# Antibody substitutions against a transcriptional regulator

The target is a transcriptional regulator, possibly one domain of it: MTSTLDQLKKQFDTPCPLVAEVRERYFSHIRTDRHLLREIKAGHIKITVTHLHRSVRTKPVIYLHHLADYLDAQATTAAA

The starting antibody Fv has a heavy chain (HC) and a light chain (LC), each numbered sequentially: VH: QITLKESGPTLVKPTQTLTLTCTVSGFSLTSYAVHWIRQPPGKALEWLGVIYLNGNKDYNAAFMSRLTITKDNSKNQVVLTMNNMDPVDTATYYCARGEYPHDAAAYWGQGTLVTVSS VL: DIQMTQSPSSLSASVGDRVTITCKASQDIDDELAWYQQKPGKAPKLLIYDATSRHTGVPDRFSGSGYGTDFTFTISSLQPEDIATYFCQQSYSDTETFGQGTKLEIK

Folding the sequences together gives this model.
């Protein structure tokens, strides 16, 4: 019926919100974007980060389908 | 019991490539980062680099051009490769496990002295 | 990139004394600082992480304080087994850096 991705689409105005917006909503225990990106780089948080335009200095984003996969994976691990 | 142990040659000639292997036990390389640190005799510790759980790496910029860190999770081995060795690279080389979430190193190998001379 | 300056470089004190070592970062590193003890011929041993947190099994006479750029490591009552060199290390940046070390001797 309602998928995680469908719920996320209702929360964000874009298919790929900024890392800062995702951190504020789903990683509030991590104080800074720097720490979240470091956790992702290390592999503690298994989520894809994307830089959309390499010729333009843009902030990194997370696609909602990647966030949904992460949230679903966390729910499966906790239920098991 | 958590252990790390460095192994490899103890004498290397100038310009040669150093290869050191860190063999770990008591933990998985898929769960913890491993750092390489060296210490020239009588001098300060010098951080070389880290390989993370997922294989991503960070290197000290001063060594970045000649330093490679790799690992084999199934063999419990982390490998340091340093090209173009020079006598100033003579040091004790350590591998150490980074703790999560603070990344300080609570477990160190015993270290191995590598001498670079002709 | 981030330079860590320890002081003093060496220090001599008596058993029972309070010992203080400082570490100054060239830029703000929040609380991402660790203190290590190293005895001759041995690998470093972690004492303090996150500037103030004592690692498991470390005696409570060892403590750390500070935030930002100025950090202090204290031994409240020096013991004979505390003869060692002490290092601070920042992990704030991708390139981690150690201080120069402080050699502690007992008089």
């Amino acid at each position: 019926m309602t998928s995680t991705l469908d719920q996320l689409k209702k929360q964000f105005d874009t298919p790929c919100p900024l890392v800062a917006e995702v951190r504020e909503r789903y990683f509030s225990h991590i104080r800074t974007d720097r720490h979240l990106l470091r956790e992702i780089k290390a592999g503690h948080i298994k989520i894809t980060v994307t830089h959309l335009h390499r010729s333009v200095r843009t902030k990194p984003v997370i696609y909602l389908h990647h966030l949904a996969d992460y949230l679903d994976a966390q729910a499966t691990t906790a239920a098991a | 019991q958590i252990t790390l142990k460095e192994s490899g040659p103890t004498l290397v000639k100038p310009t040669q490539t150093l290869t050191l292997t860190c063999t770990v036990s008591g933990f998985s390389l898929t769960s913890y980062a491993v750092h390489w640190i060296r210490q020239p005799p009588g001098k300060a510790l010098e951080w070389l680099g880290v390989i993370y759980l997922n294989g991503n790496k960070d290197y000290n910029a001063a060594f970045m051009s000649r330093l490679t860190i790799t690992k084999d999770n199934s063999k419990n081995q982390v490998v340091l490769t340093m090209n173009n060795m020079d006598p100033v690279d003579t040091a004790t080389y350590y591998c150490a496990r980074g703790e999560y979430p603070h990344d300080a190193a609570a477990y160190w190998g015993q270290g191995t002295l590598v001498t670079v001379s002709s | 990139d981030i330079q860590m300056t320890q002081s003093p470089s060496s220090l001599s004190a008596s058993v029972g004394d309070r010992v203080t070592i400082t570490c100054k970062a060239s830029q703000d590193i929040d609380d991402e600082l660790a203190w290590y003890q190293q005895k001759p011929g041995k690998a470093p041993k972690l004492l303090i992480y996150d500037a103030t947190s004592r690692h498991t099994g470390v005696p409570d006479r060892f403590s750390g304080s500070g935030y930002g750029t100025d950090f202090t490591f204290t031994i409240s009552s020096l013991q004979p087994e505390d003869i060692a060199t002490y290092f601070c290390q920042q992990s704030y940046s991708d390139t981690e850096t150690f201080g120069q070390g402080t050699k502690l001797e007992i008089k």

All structures and outcomes here are computed rather than measured, so experiments could tell a different story.

## Round 1

HC Tyr100 in CDR-H3 hydrogen-bonds to target Glu39 and rests against Glu39 and His44, while LC Asp94 in CDR-L3 grazes target Lys41. What happens with HC Tyr100Glu and LC Asp94Ser together?

The result is a large predicted loss, and the starting antibody remains the working design. The variant cannot be placed reliably on the target. Replacing a ring with a negative charge beside target Glu39 plausibly costs packing and adds repulsion, though the two substitutions cannot be separated.

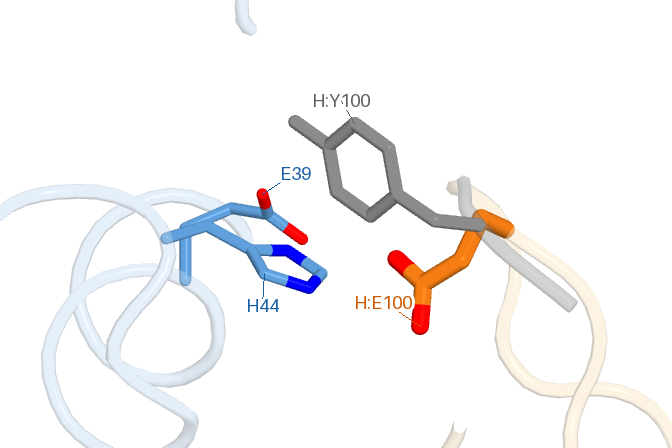
HC Tyr100Glu is shown with target Glu39 and His44, the old side chain in gray, the new one in orange and the target residues in blue. Only one of the repeated predictions is pictured each time, with dashes for its possible hydrogen bonds; some don't hold up in repeat predictions, and the text doesn't count them.

## Round 2

HC Ser31 in CDR-H1 only brushes target His44. What does removing its side chain with HC Ser31Gly do?

Computed binding stays about level, and serine is kept. Glycine makes the same marginal contact, which suggests that the hydroxyl contributes little.

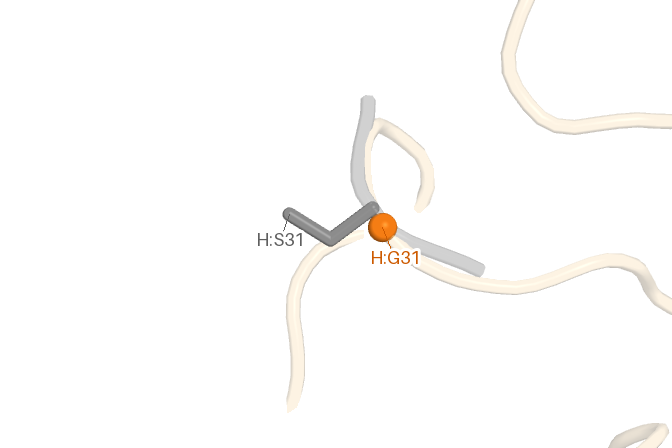
HC Ser31Gly is shown with no target residue near enough to draw.

## Round 3

LC Glu32 in CDR-L1 forms salt bridges with target Arg34 and Arg38 and a hydrogen bond with target His35. How does LC Glu32Ala fare?

It underperforms in silico and is dropped. No dependable binding geometry emerges, but a methyl group can make none of those polar interactions, so losing the carboxylate beside this basic helix is the likely cause.

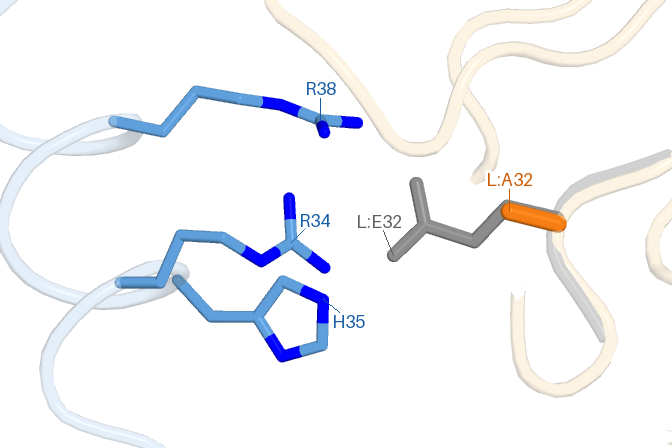
LC Glu32Ala, laid onto the earlier design's pose, appears with target Arg34, His35 and Arg38.

## Round 4

HC Asp103 in CDR-H3 just reaches target Arg38. LC Tyr92 in CDR-L3 lies against target Arg34 and hydrogen-bonds to it through its own backbone. What follows from HC Asp103Arg with LC Tyr92Lys?

Predicted binding is essentially unchanged, and neither is kept. HC Arg103 presses against target Arg38 despite their like charges, and the backbone of LC Lys92 bonds to that same arginine. Elsewhere, HC Leu53 loses its packing with target Ala42, and LC Glu32 its bond to target His35. Gains and losses may roughly cancel.

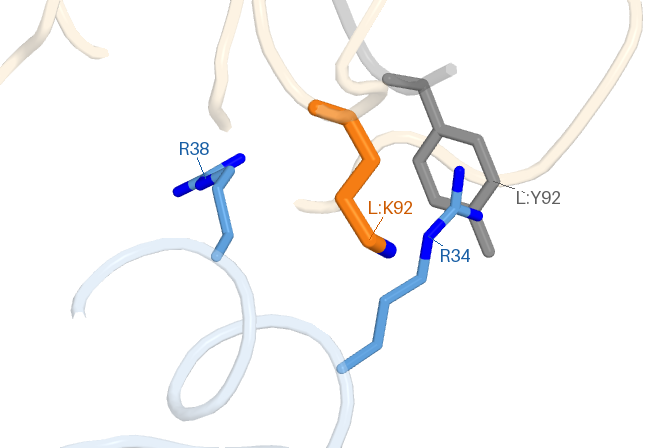
LC Tyr92Lys is shown beside target Arg34 and Arg38.

## Round 5

HC Tyr100 offers a hydrogen bond to target Glu39 and packing against Glu39 and His44. What does the branched, nonpolar side chain of HC Tyr100Ile bring?

Computed binding goes down, so tyrosine stays. Isoleucine contacts target Arg38 and His44 but has no bond to Glu39. HC Pro101 gains packing with target His35 and Glu39, and HC Asn54 with target Ala42, while HC Leu53 loses its backbone bond to that alanine. The added packing apparently cannot repay the missing hydrogen bonds.

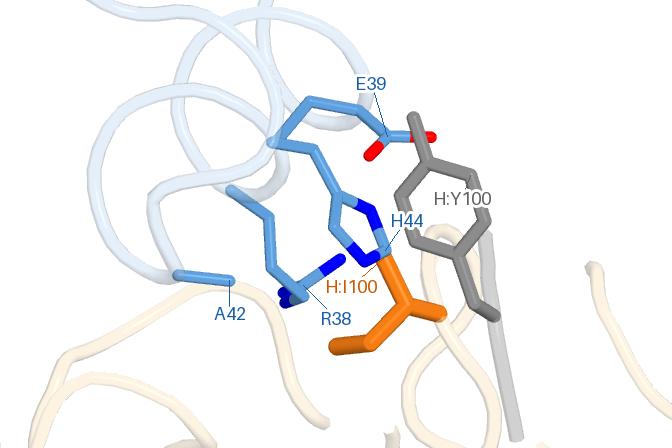
HC Tyr100Ile, with the old binder laid onto the new pose, appears among target Arg38, Glu39, Ala42 and His44.

## Round 6

HC Leu53 in CDR-H2 shares a backbone-to-backbone hydrogen bond with target Ala42 and nestles against Ala42 and His44. How does the calculation judge HC Leu53His?

It is strongly disfavored and set aside. The complex is too uncertain for contacts to be read. Perhaps a rigid, polar ring fits poorly where leucine sat and disturbs the backbone pairing.

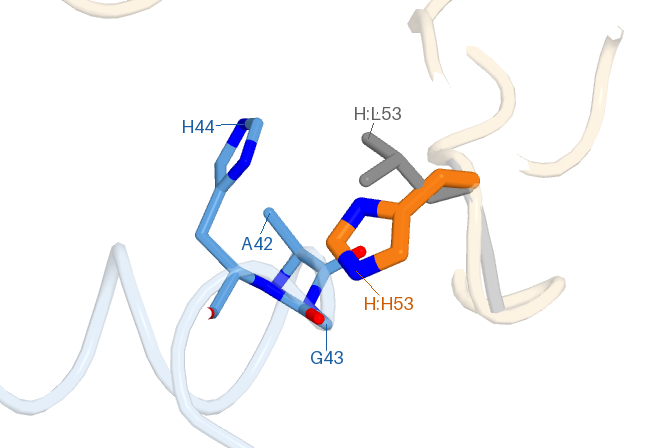
HC Leu53His, laid onto the earlier design's pose, appears with target Ala42, Gly43 and His44.

## Round 7

LC Glu32 pairs with target Arg34 and Arg38 and bonds to His35. What if LC Glu32Asp shortens it by one carbon?

This is a predicted gain, and LC Asp32 enters the working design. Aspartate keeps the salt bridge to target Arg34 and the bond to His35, gives up the bridge to Arg38, and adds packing against His35. Read alongside the alanine result, this suggests that the charge matters and the shorter acid fits more snugly.

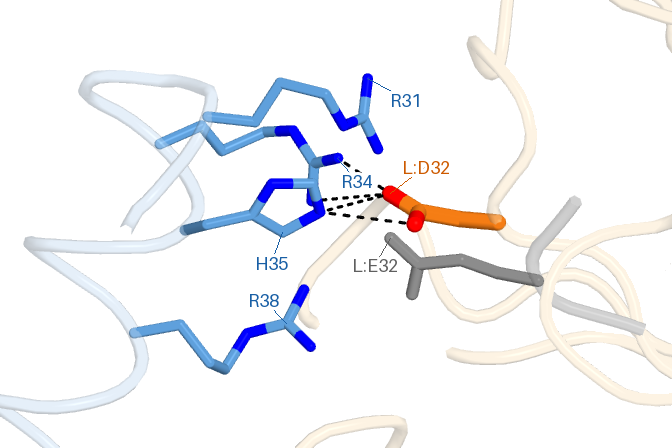
LC Glu32Asp is shown with target Arg31, Arg34, His35 and Arg38.

## Round 8

LC Tyr92 now bonds through its backbone to target Arg34 and Arg38, and still leans on Arg34. Where does LC Tyr92Gln lead?

The variant performs about equally in silico, and tyrosine is retained. Glutamine preserves the backbone bonds but loses the packing, while HC Tyr52 picks up contact with target Arg38. LC position 92 seems to act mainly through its main chain.

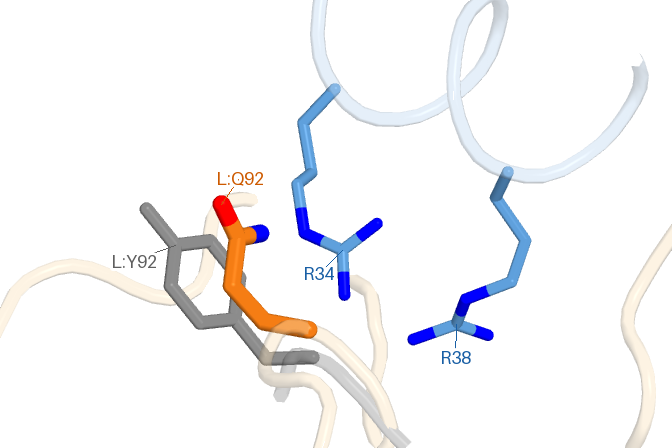
LC Tyr92Gln appears next to target Arg34 and Arg38.

## Round 9

HC Tyr100 engages target Glu39 and His44, and LC Tyr92 engages target Arg34 and Arg38. What comes of combining HC Tyr100Phe with LC Tyr92Arg?

The variant is expected to be a much weaker binder, and both substitutions are discarded. Its position on the target is unresolved. Phenylalanine lacks the hydroxyl for bonding to target Glu39, and arginine brings positive charge near the target's arginines. Either could contribute, although lysine at LC position 92 was tolerated in another pairing.

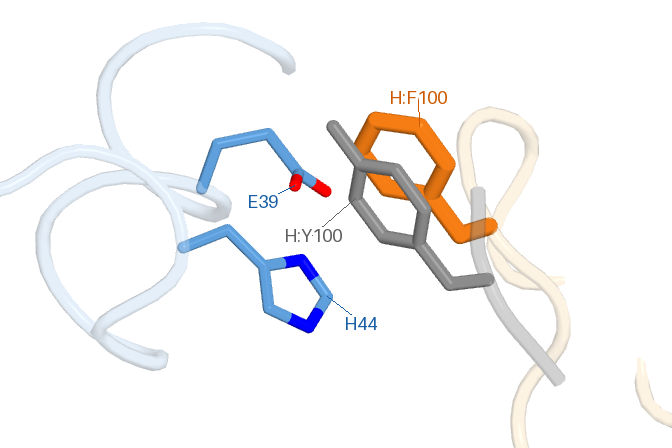
HC Tyr100Phe is shown with target Glu39 and His44.

## Round 10

HC Asn54 in CDR-H2 hydrogen-bonds to the backbone of target Lys41, pairs backbone to backbone with Ala42, and sits against Gly43. What is the effect of HC Asn54Lys?

Computed binding falls sharply, so asparagine remains. No trustworthy arrangement is found. A short amide probably suits the exposed backbone at this helix end, whereas lysine may overreach and adds positive charge near target Lys41.

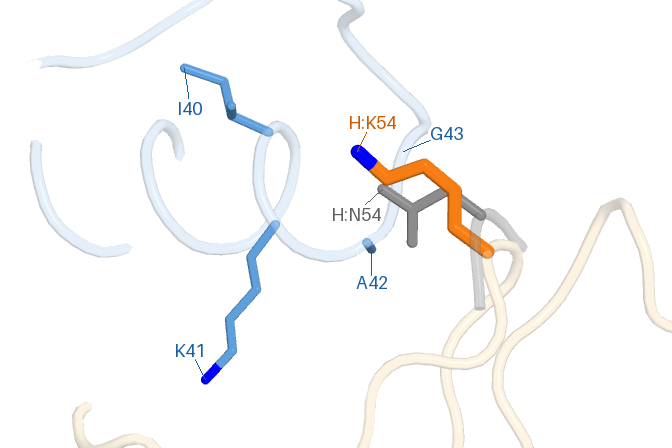
HC Asn54Lys appears with target Ile40, Lys41, Ala42 and Gly43.

## Round 11

LC Glu96 in CDR-L3 has no persistent contact with the target. What happens when LC Glu96Arg reverses its charge?

The substitution is favored by the calculation and joins the working design. The new arginine lies near target Arg38, a like-charge pairing that does not explain the result. The backbone of HC Lys57 gains a hydrogen bond to target Lys41, so the benefit may be indirect, through how the loops settle.

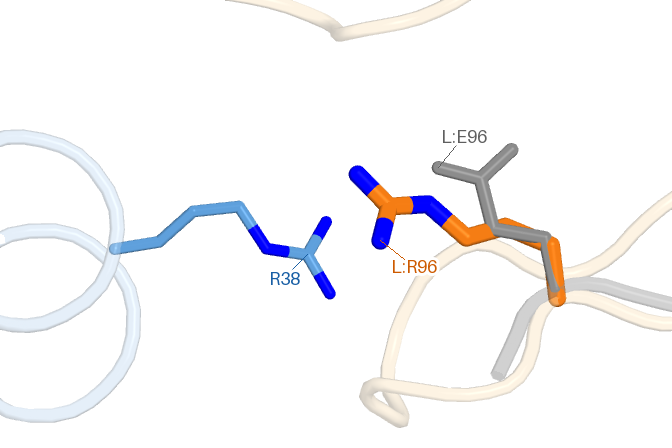
LC Glu96Arg is shown with target Arg38.

## Round 12

HC Tyr52 in CDR-H2 rests on target Lys41 and Ala42, while HC Tyr100 bonds to target Glu39 and touches His44. How do HC Tyr52Gln and HC Tyr100Leu perform together?

They underperform badly in silico and are not carried forward. The prediction settles on no clear complex. Removing both rings probably strips packing as well as the bond to target Glu39, but each substitution's share is unknown.

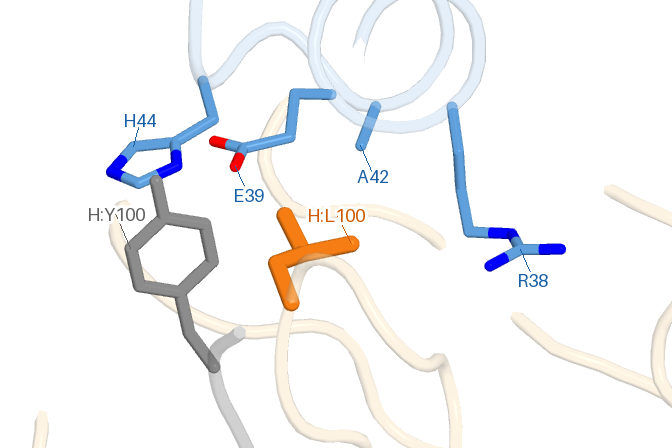
HC Tyr100Leu appears among target Arg38, Glu39, Ala42 and His44.

## Round 13

LC Asp32 currently forms salt bridges with target Arg31 and Arg34 and bonds to His35. LC Asp50 in CDR-L2 also pairs with target Arg31. What do LC Asp32Asn and LC Asp50Ile do?

They bring a predicted loss, and both aspartates stay. Neither new residue holds a lasting contact with the target. Asparagine is close to aspartate in shape, so charge looks important along this basic patch, although the pair does not isolate either position.

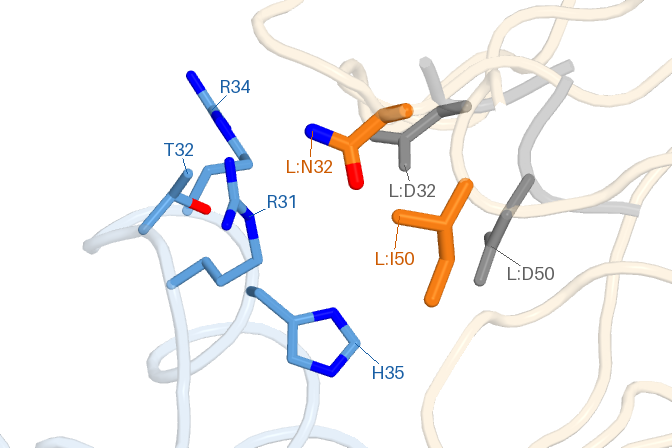
LC Asp32Asn and LC Asp50Ile are shown with target Arg31, Thr32, Arg34 and His35.

## Round 14

LC Tyr92 lies along target Arg34, with its backbone bonded to Arg34 and Arg38. How does the larger ring of LC Tyr92Trp compare?

The calculation has no clear preference, and the working design is unchanged. Tryptophan reproduces the same contacts, again consistent with a position where the backbone matters more than side-chain size.

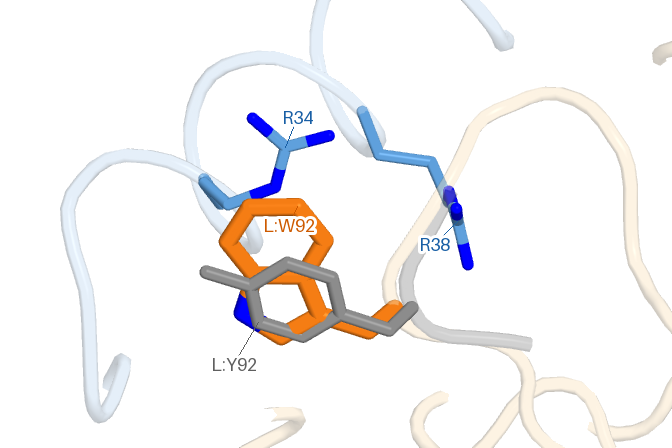
LC Tyr92Trp appears beside target Arg34 and Arg38.

## Round 15

LC Asp50 makes a salt bridge with target Arg31, and LC Arg96 sits near target Arg38. What results from LC Asp50Leu together with the reversion LC Arg96Glu?

Computed binding drops steeply, and neither is adopted. Neither new side chain contacts the target consistently, so glutamate gains no salt bridge to target Arg38. LC Asp32 gains packing with target His35, while HC Asn54 loses packing with target Ala42. Undoing the round 11 gain probably accounts for part of the drop, and the lost bridge to target Arg31 may add to it.

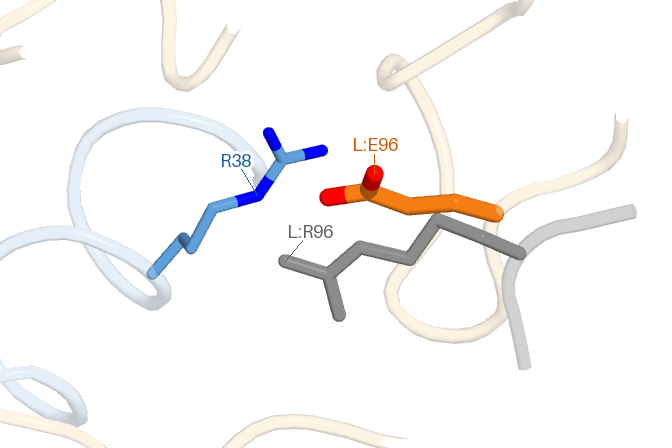
LC Arg96Glu is shown with target Arg38.

## Round 16

Neither HC His102 in CDR-H3 nor LC His55 in CDR-L2 keeps a regular contact with the target. What happens with HC His102Arg and LC His55Phe?

The pair outperforms the working design in silico, and both are kept. HC Arg102 hydrogen-bonds to target His35 and lies against it, despite the like charge of target Arg31 nearby. LC Phe55 makes no stable contact. HC Asp103 gains a bond to target His44, and LC Asp32 gains packing with target His35 while losing its bridge to Arg31. Arginine's reach is a plausible explanation, but neither substitution is tested alone.

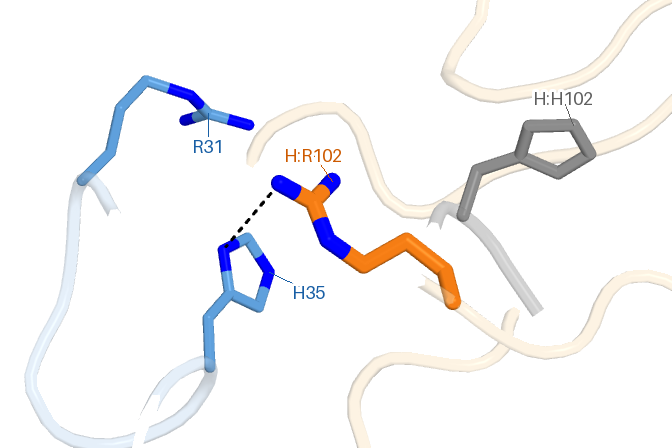
HC His102Arg appears with target Arg31 and His35.

## The final design

The best design overall carries HC His102Arg, LC Glu32Asp, LC His55Phe and LC Glu96Arg, and is expected to be a much stronger binder than the starting antibody. Its interface is predicted with confidence.

Its sequence is: VH: QITLKESGPTLVKPTQTLTLTCTVSGFSLTSYAVHWIRQPPGKALEWLGVIYLNGNKDYNAAFMSRLTITKDNSKNQVVLTMNNMDPVDTATYYCARGEYPRDAAAYWGQGTLVTVSS VL: DIQMTQSPSSLSASVGDRVTITCKASQDIDDDLAWYQQKPGKAPKLLIYDATSRFTGVPDRFSGSGYGTDFTFTISSLQPEDIATYFCQQSYSDTRTFGQGTKLEIK

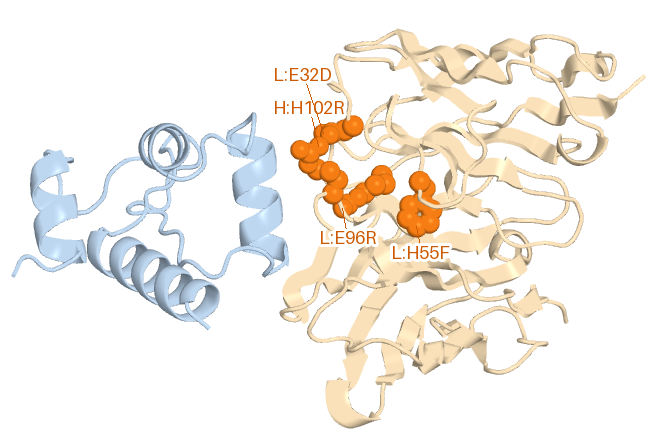
The whole final complex is shown with the target in pale blue, the binder in pale orange and the side chains that differ from the start as orange spheres.

## What this target wants from a binder

Around target Lys41 to His44, the predictions favor a CDR-H2 that fits closely against the backbone. HC Tyr52 and HC Leu53 supply aromatic and aliphatic packing, HC Asn54 and HC Asn56 offer short amides, and HC Asp58 pairs with target Lys41. Nearby, tyrosine is preferred at HC position 100, where it both packs and bonds to target Glu39.

Facing target Arg31, Arg34 and His35, the predictions favor acids. LC Asp30, Asp31 and Asp32 carry the final salt bridges, with aspartate preferred over glutamate at LC position 32. Target Arg38 is held by the backbone of LC residues 91 to 93, and LC position 92 accepts glutamine or tryptophan with little computed change.

Charge matching is not the whole story, since the calculation also favors LC Arg96 and, in combination with LC Phe55, HC Arg102, each near a target arginine. It argues against histidine at HC position 53, lysine at HC position 54, replacing HC Tyr100, and neutralizing LC position 32. Removing LC Asp50 also looks unfavorable, though that evidence comes only from paired substitutions.